# Antibody Fv variants against a stress-response A/B barrel domain-containing protein

Target sequence: MIVHIVLFKWTEEATPEAIAGALEGLGQLKAKIPGIIDLSCGTNFSERSQGFQHGLVVKFTDKTALEAYTPHPDHQAVVQNLIKPILAEILAVDYEV

Starting Fv: VH: QVQLVQSGAEVKKPGASVKVSCKASGYSSTKLEINWMRQAPGQGLEWMGWISHIFEGITYADKFQGRVTFTLDTSISTAYMELSRLRSDDTAVYYCARDEPGGRNPFDYWGQGTLVTVSS VL: DVVMTQSPLSLPVTLGQPASISCRSSQSLLFSGGNDLLHWYLQKPGQSPQLLIYDASRRASGVPDRFSGSGSGTDFTLKISRVEAEDVGVYYCMQSIQGPYTFGQGTKLEIK

In silico complex, binder last:
Amino acid sequence: MIVHIVLFKWTEEATPEAIAGALEGLGQLKAKIPGIIDLSCGTNFSERSQGFQHGLVVKFTDKTALEAYTPHPDHQAVVQNLIKPILAEILAVDYEV
Amino acid sequence: QVQLVQSGAEVKKPGASVKVSCKASGYSSTKLEINWMRQAPGQGLEWMGWISHIFEGITYADKFQGRVTFTLDTSISTAYMELSRLRSDDTAVYYCARDEPGGRNPFDYWGQGTLVTVSS
Amino acid sequence: DVVMTQSPLSLPVTLGQPASISCRSSQSLLFSGGNDLLHWYLQKPGQSPQLLIYDASRRASGVPDRFSGSGSGTDFTLKISRVEAEDVGVYYCMQSIQGPYTFGQGTKLEIK
Repeated sequence: MIVHIVLFKWTEEATPEAIAGALEGLGQLKAKIPGIIDLSCGTNFSERSQGFQHGLVVKFTDKTALEAYTPHPDHQAVVQNLIKPILAEILAVDYEV
Repeated sequence: QVQLVQSGAEVKKPGASVKVSCKASGYSSTKLEINWMRQAPGQGLEWMGWISHIFEGITYADKFQGRVTFTLDTSISTAYMELSRLRSDDTAVYYCARDEPGGRNPFDYWGQGTLVTVSS
Repeated sequence: DVVMTQSPLSLPVTLGQPASISCRSSQSLLFSGGNDLLHWYLQKPGQSPQLLIYDASRRASGVPDRFSGSGSGTDFTLKISRVEAEDVGVYYCMQSIQGPYTFGQGTKLEIK
């Protein structure tokens, strides 16, 4: 099983509506992309956030599922259309369990 | 200062392949995100696709799907575009351009362009 | 795909006079709760394109204030208040609301 973790820091110009749209778009991917065991995202309420405002955790069946997810058209549409316009910084962690 | 430097002009025959390099400097290679465009002589700009280290993503415009390959070598801050099965209508200037990392300025810096001439 | 249509395609202008270029998109470029993701580029003769205006109305760094962008949704305008000789070239609008990213056909500005 692969755990894919992503932290987002949004631009100052990002509106709550744009952020909510990006998170909703990410949330819809579980139904659209095969090989996702679980997907969750939420507000980072840690005082040690370093300015990262939201997190995403995606669990994949295997490395092949993660490799198919990355270029998947539905994933790329969310990235290009919803995330990229408001993204200031991203940090990713991938590990196998 | 951000700079994108492309490889030199190429002359190719139909059916060959060409690989154009785009070396980025003045910012972190971990934020490397490159769009590829082309411009046929006397024509407008056409987006070919993009490759992103940030999103670990790659998209090819449908017109080029199956003939174009993008790669990144972050150790030398270089993006590559390889176009195969060249035709005479692939004669164009090929540009790389970056998206501003963490910002809103798409294609804020462009390479100088690489002329690829396909003739028999 | 989002279709971008520019007019005019050829724009002869007298030095010191204003110029106006229209860009129309086949769908709204207004990003949810945000800005219009419409950008303008100038390609001077023999050069690579350079960014002039981003998000419909914001000037890129180093761009003279005689350049201004306006519009929202599907209709956008680039204005040059007083055309100078260095403004000669081809102007392109481009949308980044969704992939594939698409350009207008270009507007060639010339001094008459």

## The binding site

The target was a stress-response A/B barrel domain-containing protein from the Terrabacteria group. The site combined a largely hydrophobic helix and the loop after it, which carries Lys84, with an N-terminal segment around Glu13 and Ala18. Binder residues are marked VH or VL, unmarked residues belong to the target, and numbering is sequential along each chain. All structures and binding effects described here were computed, and none was measured.

In the starting design, VH Phe55 lay against Val79, Ile83, Leu87 and Ile90, while VL Phe31 covered Ala18, Leu82 and Pro85. Salt bridges joined VH Glu33 and VH Asp99 to Lys84, and VH Arg104 to Glu13. VL Gly33 and VL Gly99 made backbone hydrogen bonds to Thr15 and Asn81, respectively. Each design was built from and compared with the current lead, initially this Fv.

## VL CDR2 and Glu13

Grafting VL R58K onto the current lead left its predicted grip on the target about the same. The arginine had made no steady contact, whereas the lysine formed a salt bridge with Glu13. VL Phe31 gained contact with Ile86, but VH Arg104 stopped packing against Glu13, so the changes may have offset each other. The substitution was not kept.

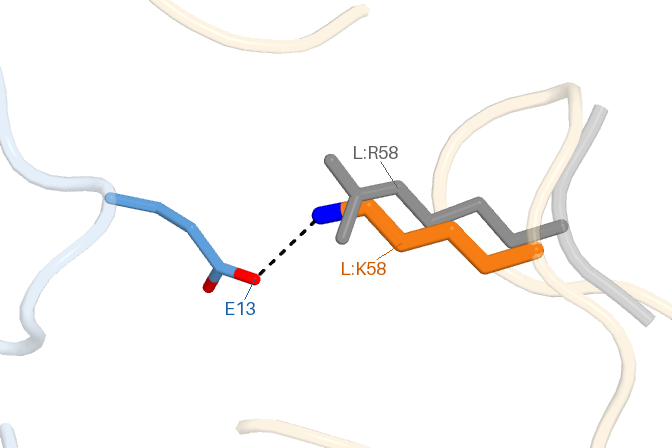
VL R58K beside Glu13, with the old side chain in gray, the new one in orange and the target residue in blue. Here and below, any dashes link polar atoms that lie close in one sampled model; the text follows the consensus of the predictions, so the two can differ.

## Aromatic residues of VH CDR2 and VL CDR3

The predicted binding outcome for VH F55K, relative to the current lead, was a loss. The phenylalanine had covered Val79, Ile83, Leu87 and Ile90, and the lysine variant could not be placed reliably on the target. A charged amine is probably a poor match for this nonpolar patch, and VH Phe55 was retained.

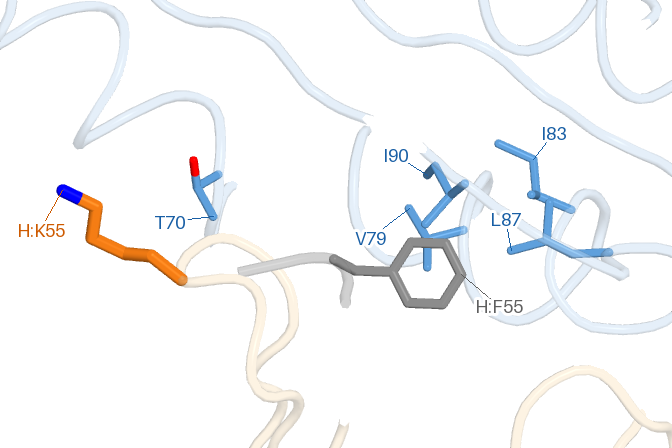
VH F55K laid onto the earlier design's pose, with Val79, Ile83, Leu87 and Ile90.

With VL Y101F in place, the Fv was predicted to bind more loosely. The tyrosine had only grazed Gln80 and Lys84, yet removing its hydroxyl left the binding mode uncertain. The hydroxyl may suit these polar neighbors, although such light contacts do not establish the cause. The tyrosine stayed.

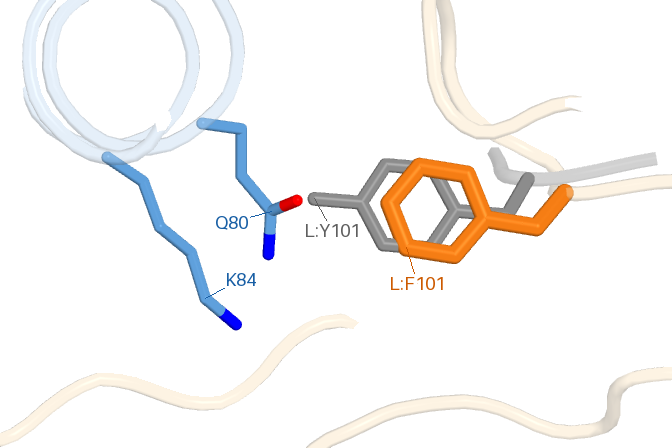
VL Y101F with Gln80 and Lys84.

## VH CDR2, VL CDR1 and the target helices

Introducing VH G57M into the current lead improved its modelled grip. Glycine had scarcely reached Gln76, while methionine packed against Thr70, His75, Gln76 and Val79. VH Ile58 also gained a backbone hydrogen bond to Gln76, VH Arg104 reached Thr11, and VL Phe31 reached Ile86. The long, flexible side chain probably helped by covering helical surface that glycine left open. This design became the current lead.

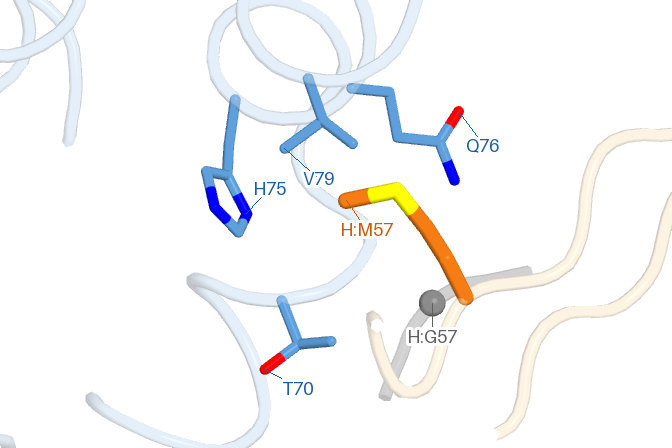
VH G57M with Thr70, His75, Gln76 and Val79.

For VL S32F, the computed outcome against the current lead was a gain. Serine had only brushed Thr15, Glu17 and Ala18. Phenylalanine made a backbone hydrogen bond to Thr15 and rested on Glu17, Ala18, Gly21 and Leu82. Because Gly21 has no side chain, it plausibly leaves room for a ring to lie against the helix. An intermittent salt bridge between VL Arg58 and Glu13 dropped out, but the substitution was carried forward.

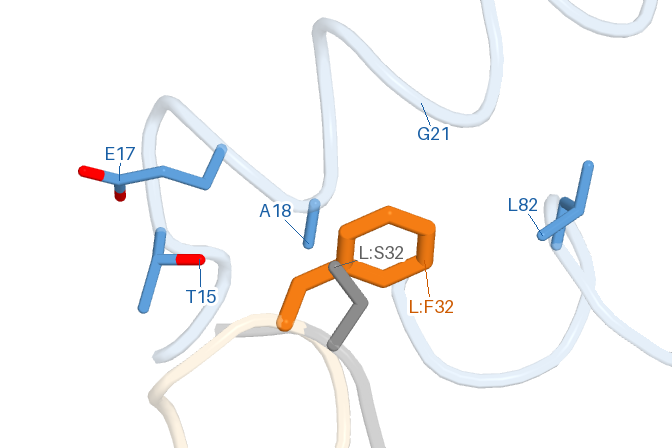
VL S32F with Thr15, Glu17, Ala18, Gly21 and Leu82.

## The loops surrounding Asn81 and Lys84

Once VH F55N and VL G99T were introduced together, the Fv was expected to bind far more loosely. No dependable pose emerged. Asparagine put a small polar group where the ring had met Val79, Ile83, Leu87 and Ile90, and threonine added a branched side chain where the glycine backbone had bonded to Asn81. Either could have been responsible, and neither was kept.

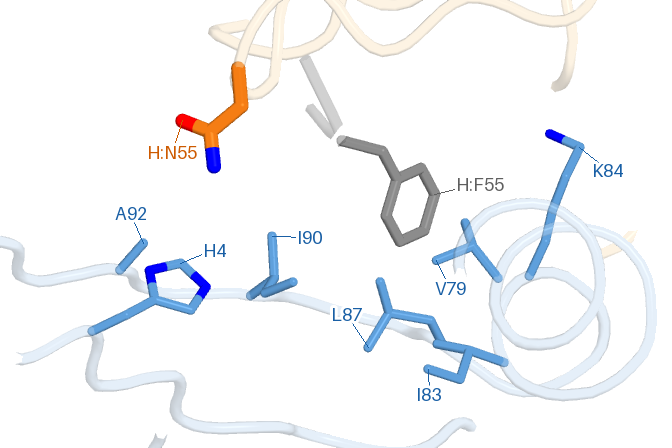
VH F55N laid onto the earlier design's pose, with target residues including Val79, Ile83, Leu87 and Ile90.

Grafting VH I58P and VH R104M onto the current lead strengthened its predicted hold. Proline preserved the backbone hydrogen bond to Gln76, while methionine gave up the arginine's packing and salt bridge with Glu13 and found no steady partner. Elsewhere, VH Thr59 settled against Gln76, VH Pro101 met Leu87, and VH Gly102 formed a backbone-to-backbone hydrogen bond with Lys84. These gains apparently outweighed the losses, which also included the VH Glu33 salt bridge to Lys84 and VH Met57 packing on His75. This design alone could not apportion the credit, and both substitutions entered the current lead.

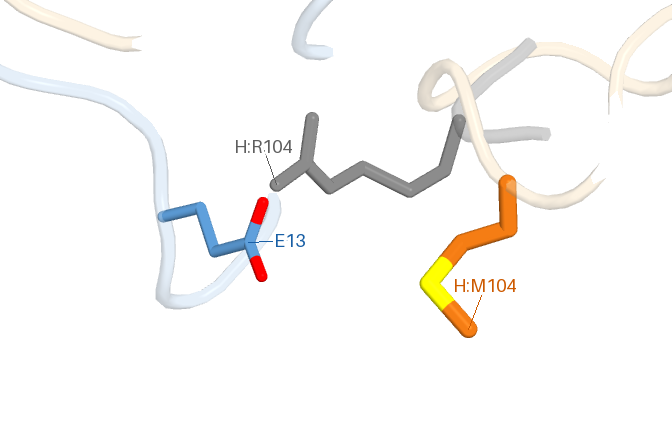
VH R104M with Glu13.

The modelled outcome for VH D99R, compared with the current lead, was a large loss. Aspartate had paired with Lys84, and the arginine variant had no well-defined placement. A bulky positive side chain would be expected to repel the lysine and perhaps crowd it. VH Asp99 was retained.

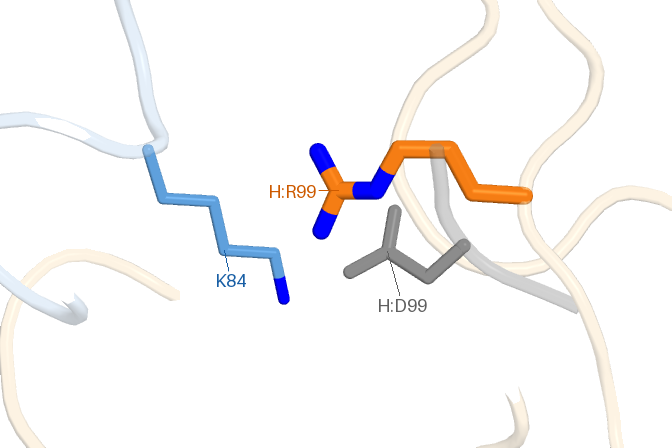
VH D99R laid onto the earlier design's pose, with Lys84.

With VL Q98L and VL G99I installed, the Fv was predicted to bind much more weakly. VL Leu98 packed against Asn81, which the glutamine had hardly touched. VL Ile99 packed against Gln80 but lacked the glycine's backbone hydrogen bond to Asn81. VH Thr59 gained contacts with Gln80, while VH Pro101 left Leu87 and VL Asn35 lost a hydrogen bond to Glu13. The added bulk may have disturbed the seating of the loops, and the pair was discarded.

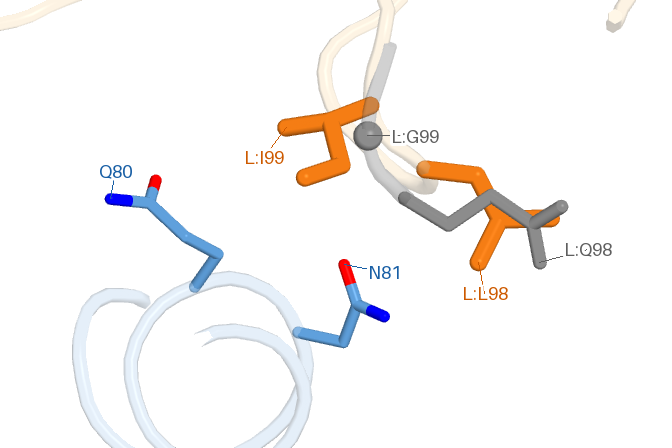
VL Q98L and VL G99I with Gln80 and Asn81.

## VL CDR1 and Thr15

Adding VL G33S to the current lead greatly loosened its computed grip. Glycine had been in only marginal contact with Thr15, yet the serine variant could not be positioned with confidence. That contact does not explain so large an effect, though the loop may need a backbone conformation that favors glycine. The glycine was kept.

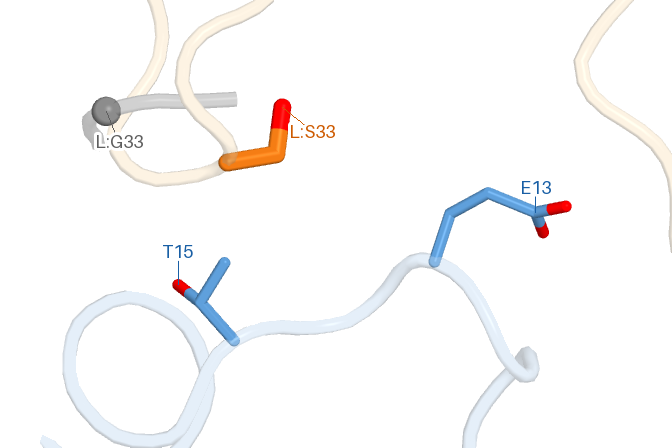
VL G33S with Glu13 and Thr15.

## VH contacts with Lys84 and Gln76

For VH D99G, the predicted result against the current lead was a large loss. Glycine made no steady contact where aspartate had formed a salt bridge with Lys84. VH Glu33 took up a bridge to that lysine, but VH Phe55 lost Ile83 and Ile90, and VH Thr59 lost Gln76. Since both removing and reversing the charge were costly, the aspartate probably helped to position the surrounding interface. It remained in the current lead.

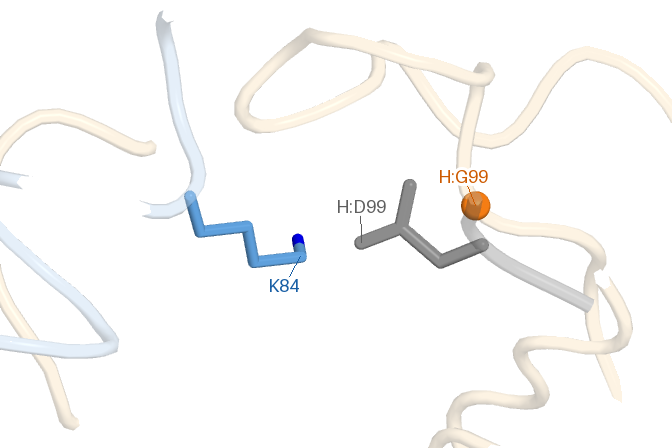
VH D99G with Lys84.

Once the reversion VH P58I was made, the Fv was expected to bind more loosely. Both residues made the backbone hydrogen bond to Gln76, so the difference appeared to be indirect. The VH Glu33 salt bridge returned, but the contacts of VH Thr59 with Gln76, VH Pro101 with Leu87 and VH Gly102 with Lys84 disappeared. These had arrived with the paired VH I58P and VH R104M substitutions, suggesting that proline supported them, perhaps by restricting the backbone. Proline was retained.

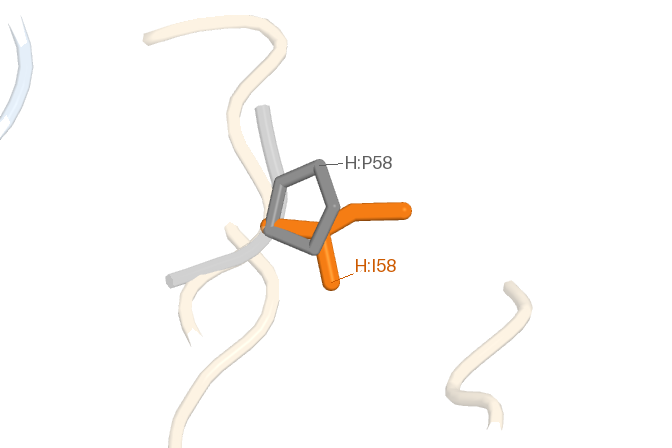
Close-up of VH P58I, with no target residue near enough to be drawn.

## VL CDR1 and the CDR3 loops

Grafting VL F32G onto the current lead sharply weakened its predicted hold. The substitution removed the ring that had covered Glu17, Ala18, Gly21 and Leu82, and no reliable binding mode was found. Lost packing and a more flexible loop may both have contributed. The design was set aside.

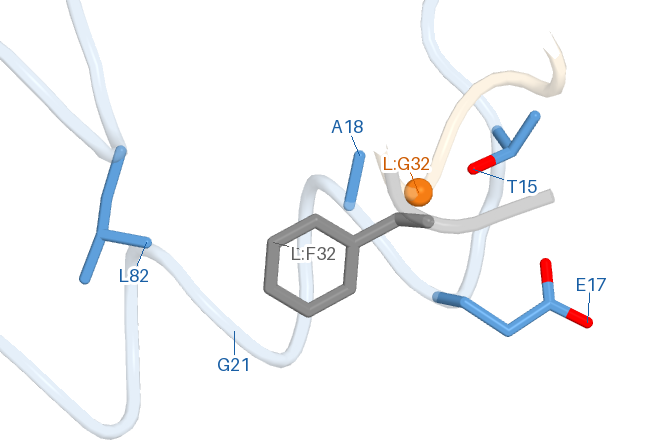
VL F32G laid onto the earlier design's pose, with Thr15, Glu17, Ala18, Gly21 and Leu82.

The computed outcome for VL G99L, with the current lead as reference, was a large loss. Like isoleucine, leucine traded the backbone hydrogen bond to Asn81 for packing on Gln80. VH Pro101 again left Leu87 and VL Asn35 lost Glu13, and gains such as a hydrogen bond from VL Tyr101 to Gln80 did not compensate. A bulky side chain here was thus enough to do harm, probably by preventing close approach of the backbone. VL Gly99 stayed.

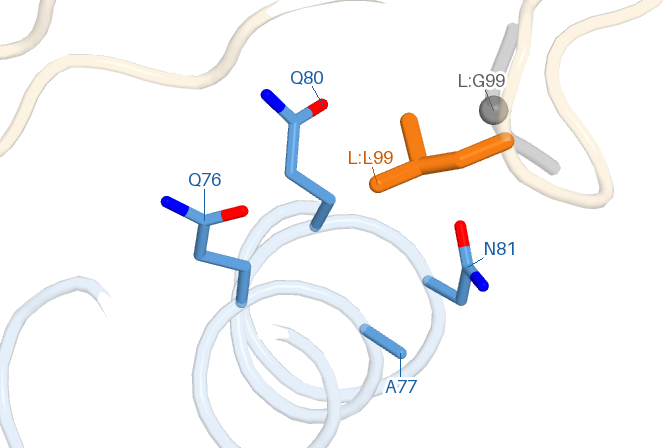
VL G99L with Gln76, Ala77, Gln80 and Asn81.

With VH P101L and VL F32S combined, the Fv was predicted to bind far more loosely. Leucine only skimmed Leu87 and Ala88, whereas proline had packed on Leu87. Serine kept the backbone hydrogen bond to Thr15 and contact with Ala18, but lost Glu17, Gly21 and Leu82. The pose shifted, separating VL Asn35 from Glu13 and VL Leu37 from Pro85. Earlier designs suggested that losing the ring contributed, but the effect of VH P101L was not isolated. Neither substitution was kept.

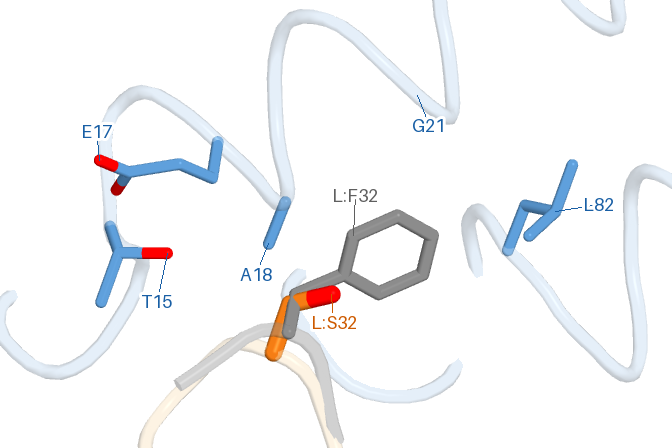
VL F32S with Thr15, Glu17, Ala18, Gly21 and Leu82.

## The interface as a whole

The best design carried VH G57M, VH I58P, VH R104M and VL S32F. It was predicted to bind far better than the starting Fv, and its interface was modelled with confidence.

Final Fv: VH: QVQLVQSGAEVKKPGASVKVSCKASGYSSTKLEINWMRQAPGQGLEWMGWISHIFEMPTYADKFQGRVTFTLDTSISTAYMELSRLRSDDTAVYYCARDEPGGMNPFDYWGQGTLVTVSS VL: DVVMTQSPLSLPVTLGQPASISCRSSQSLLFFGGNDLLHWYLQKPGQSPQLLIYDASRRASGVPDRFSGSGSGTDFTLKISRVEAEDVGVYYCMQSIQGPYTFGQGTKLEIK

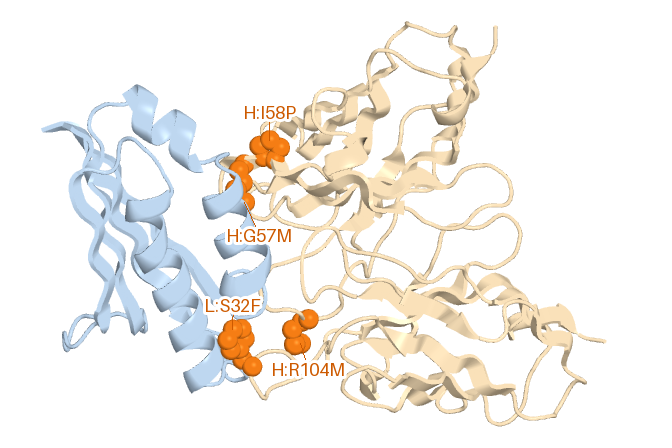
The final complex, with the target in pale blue, the Fv in pale orange and side chains that differ from the start as orange spheres.

The predictions favored hydrophobic coverage on both sides of the site: an aromatic ring at VH 55 against Val79, Ile83, Leu87 and Ile90, methionine at VH 57 along Gln76 and Val79, and another ring at VL 32 over Ala18, Gly21 and Leu82. Lys84 was best served by aspartate at VH 99 and tyrosine at VL 101, which hydrogen-bonded to it in the final model. Proline was preferred to isoleucine at VH 58, while methionine at VH 104 was carried along without evidence of a benefit of its own.

The predictions argued against charged or polar replacements for VH Phe55, small residues at VL 32, loss of the VL Tyr101 hydroxyl, and removal or reversal of the charge at VH 99. They also favored leaving glycine at VL 33 and VL 99, where every design that added a side chain fared far worse.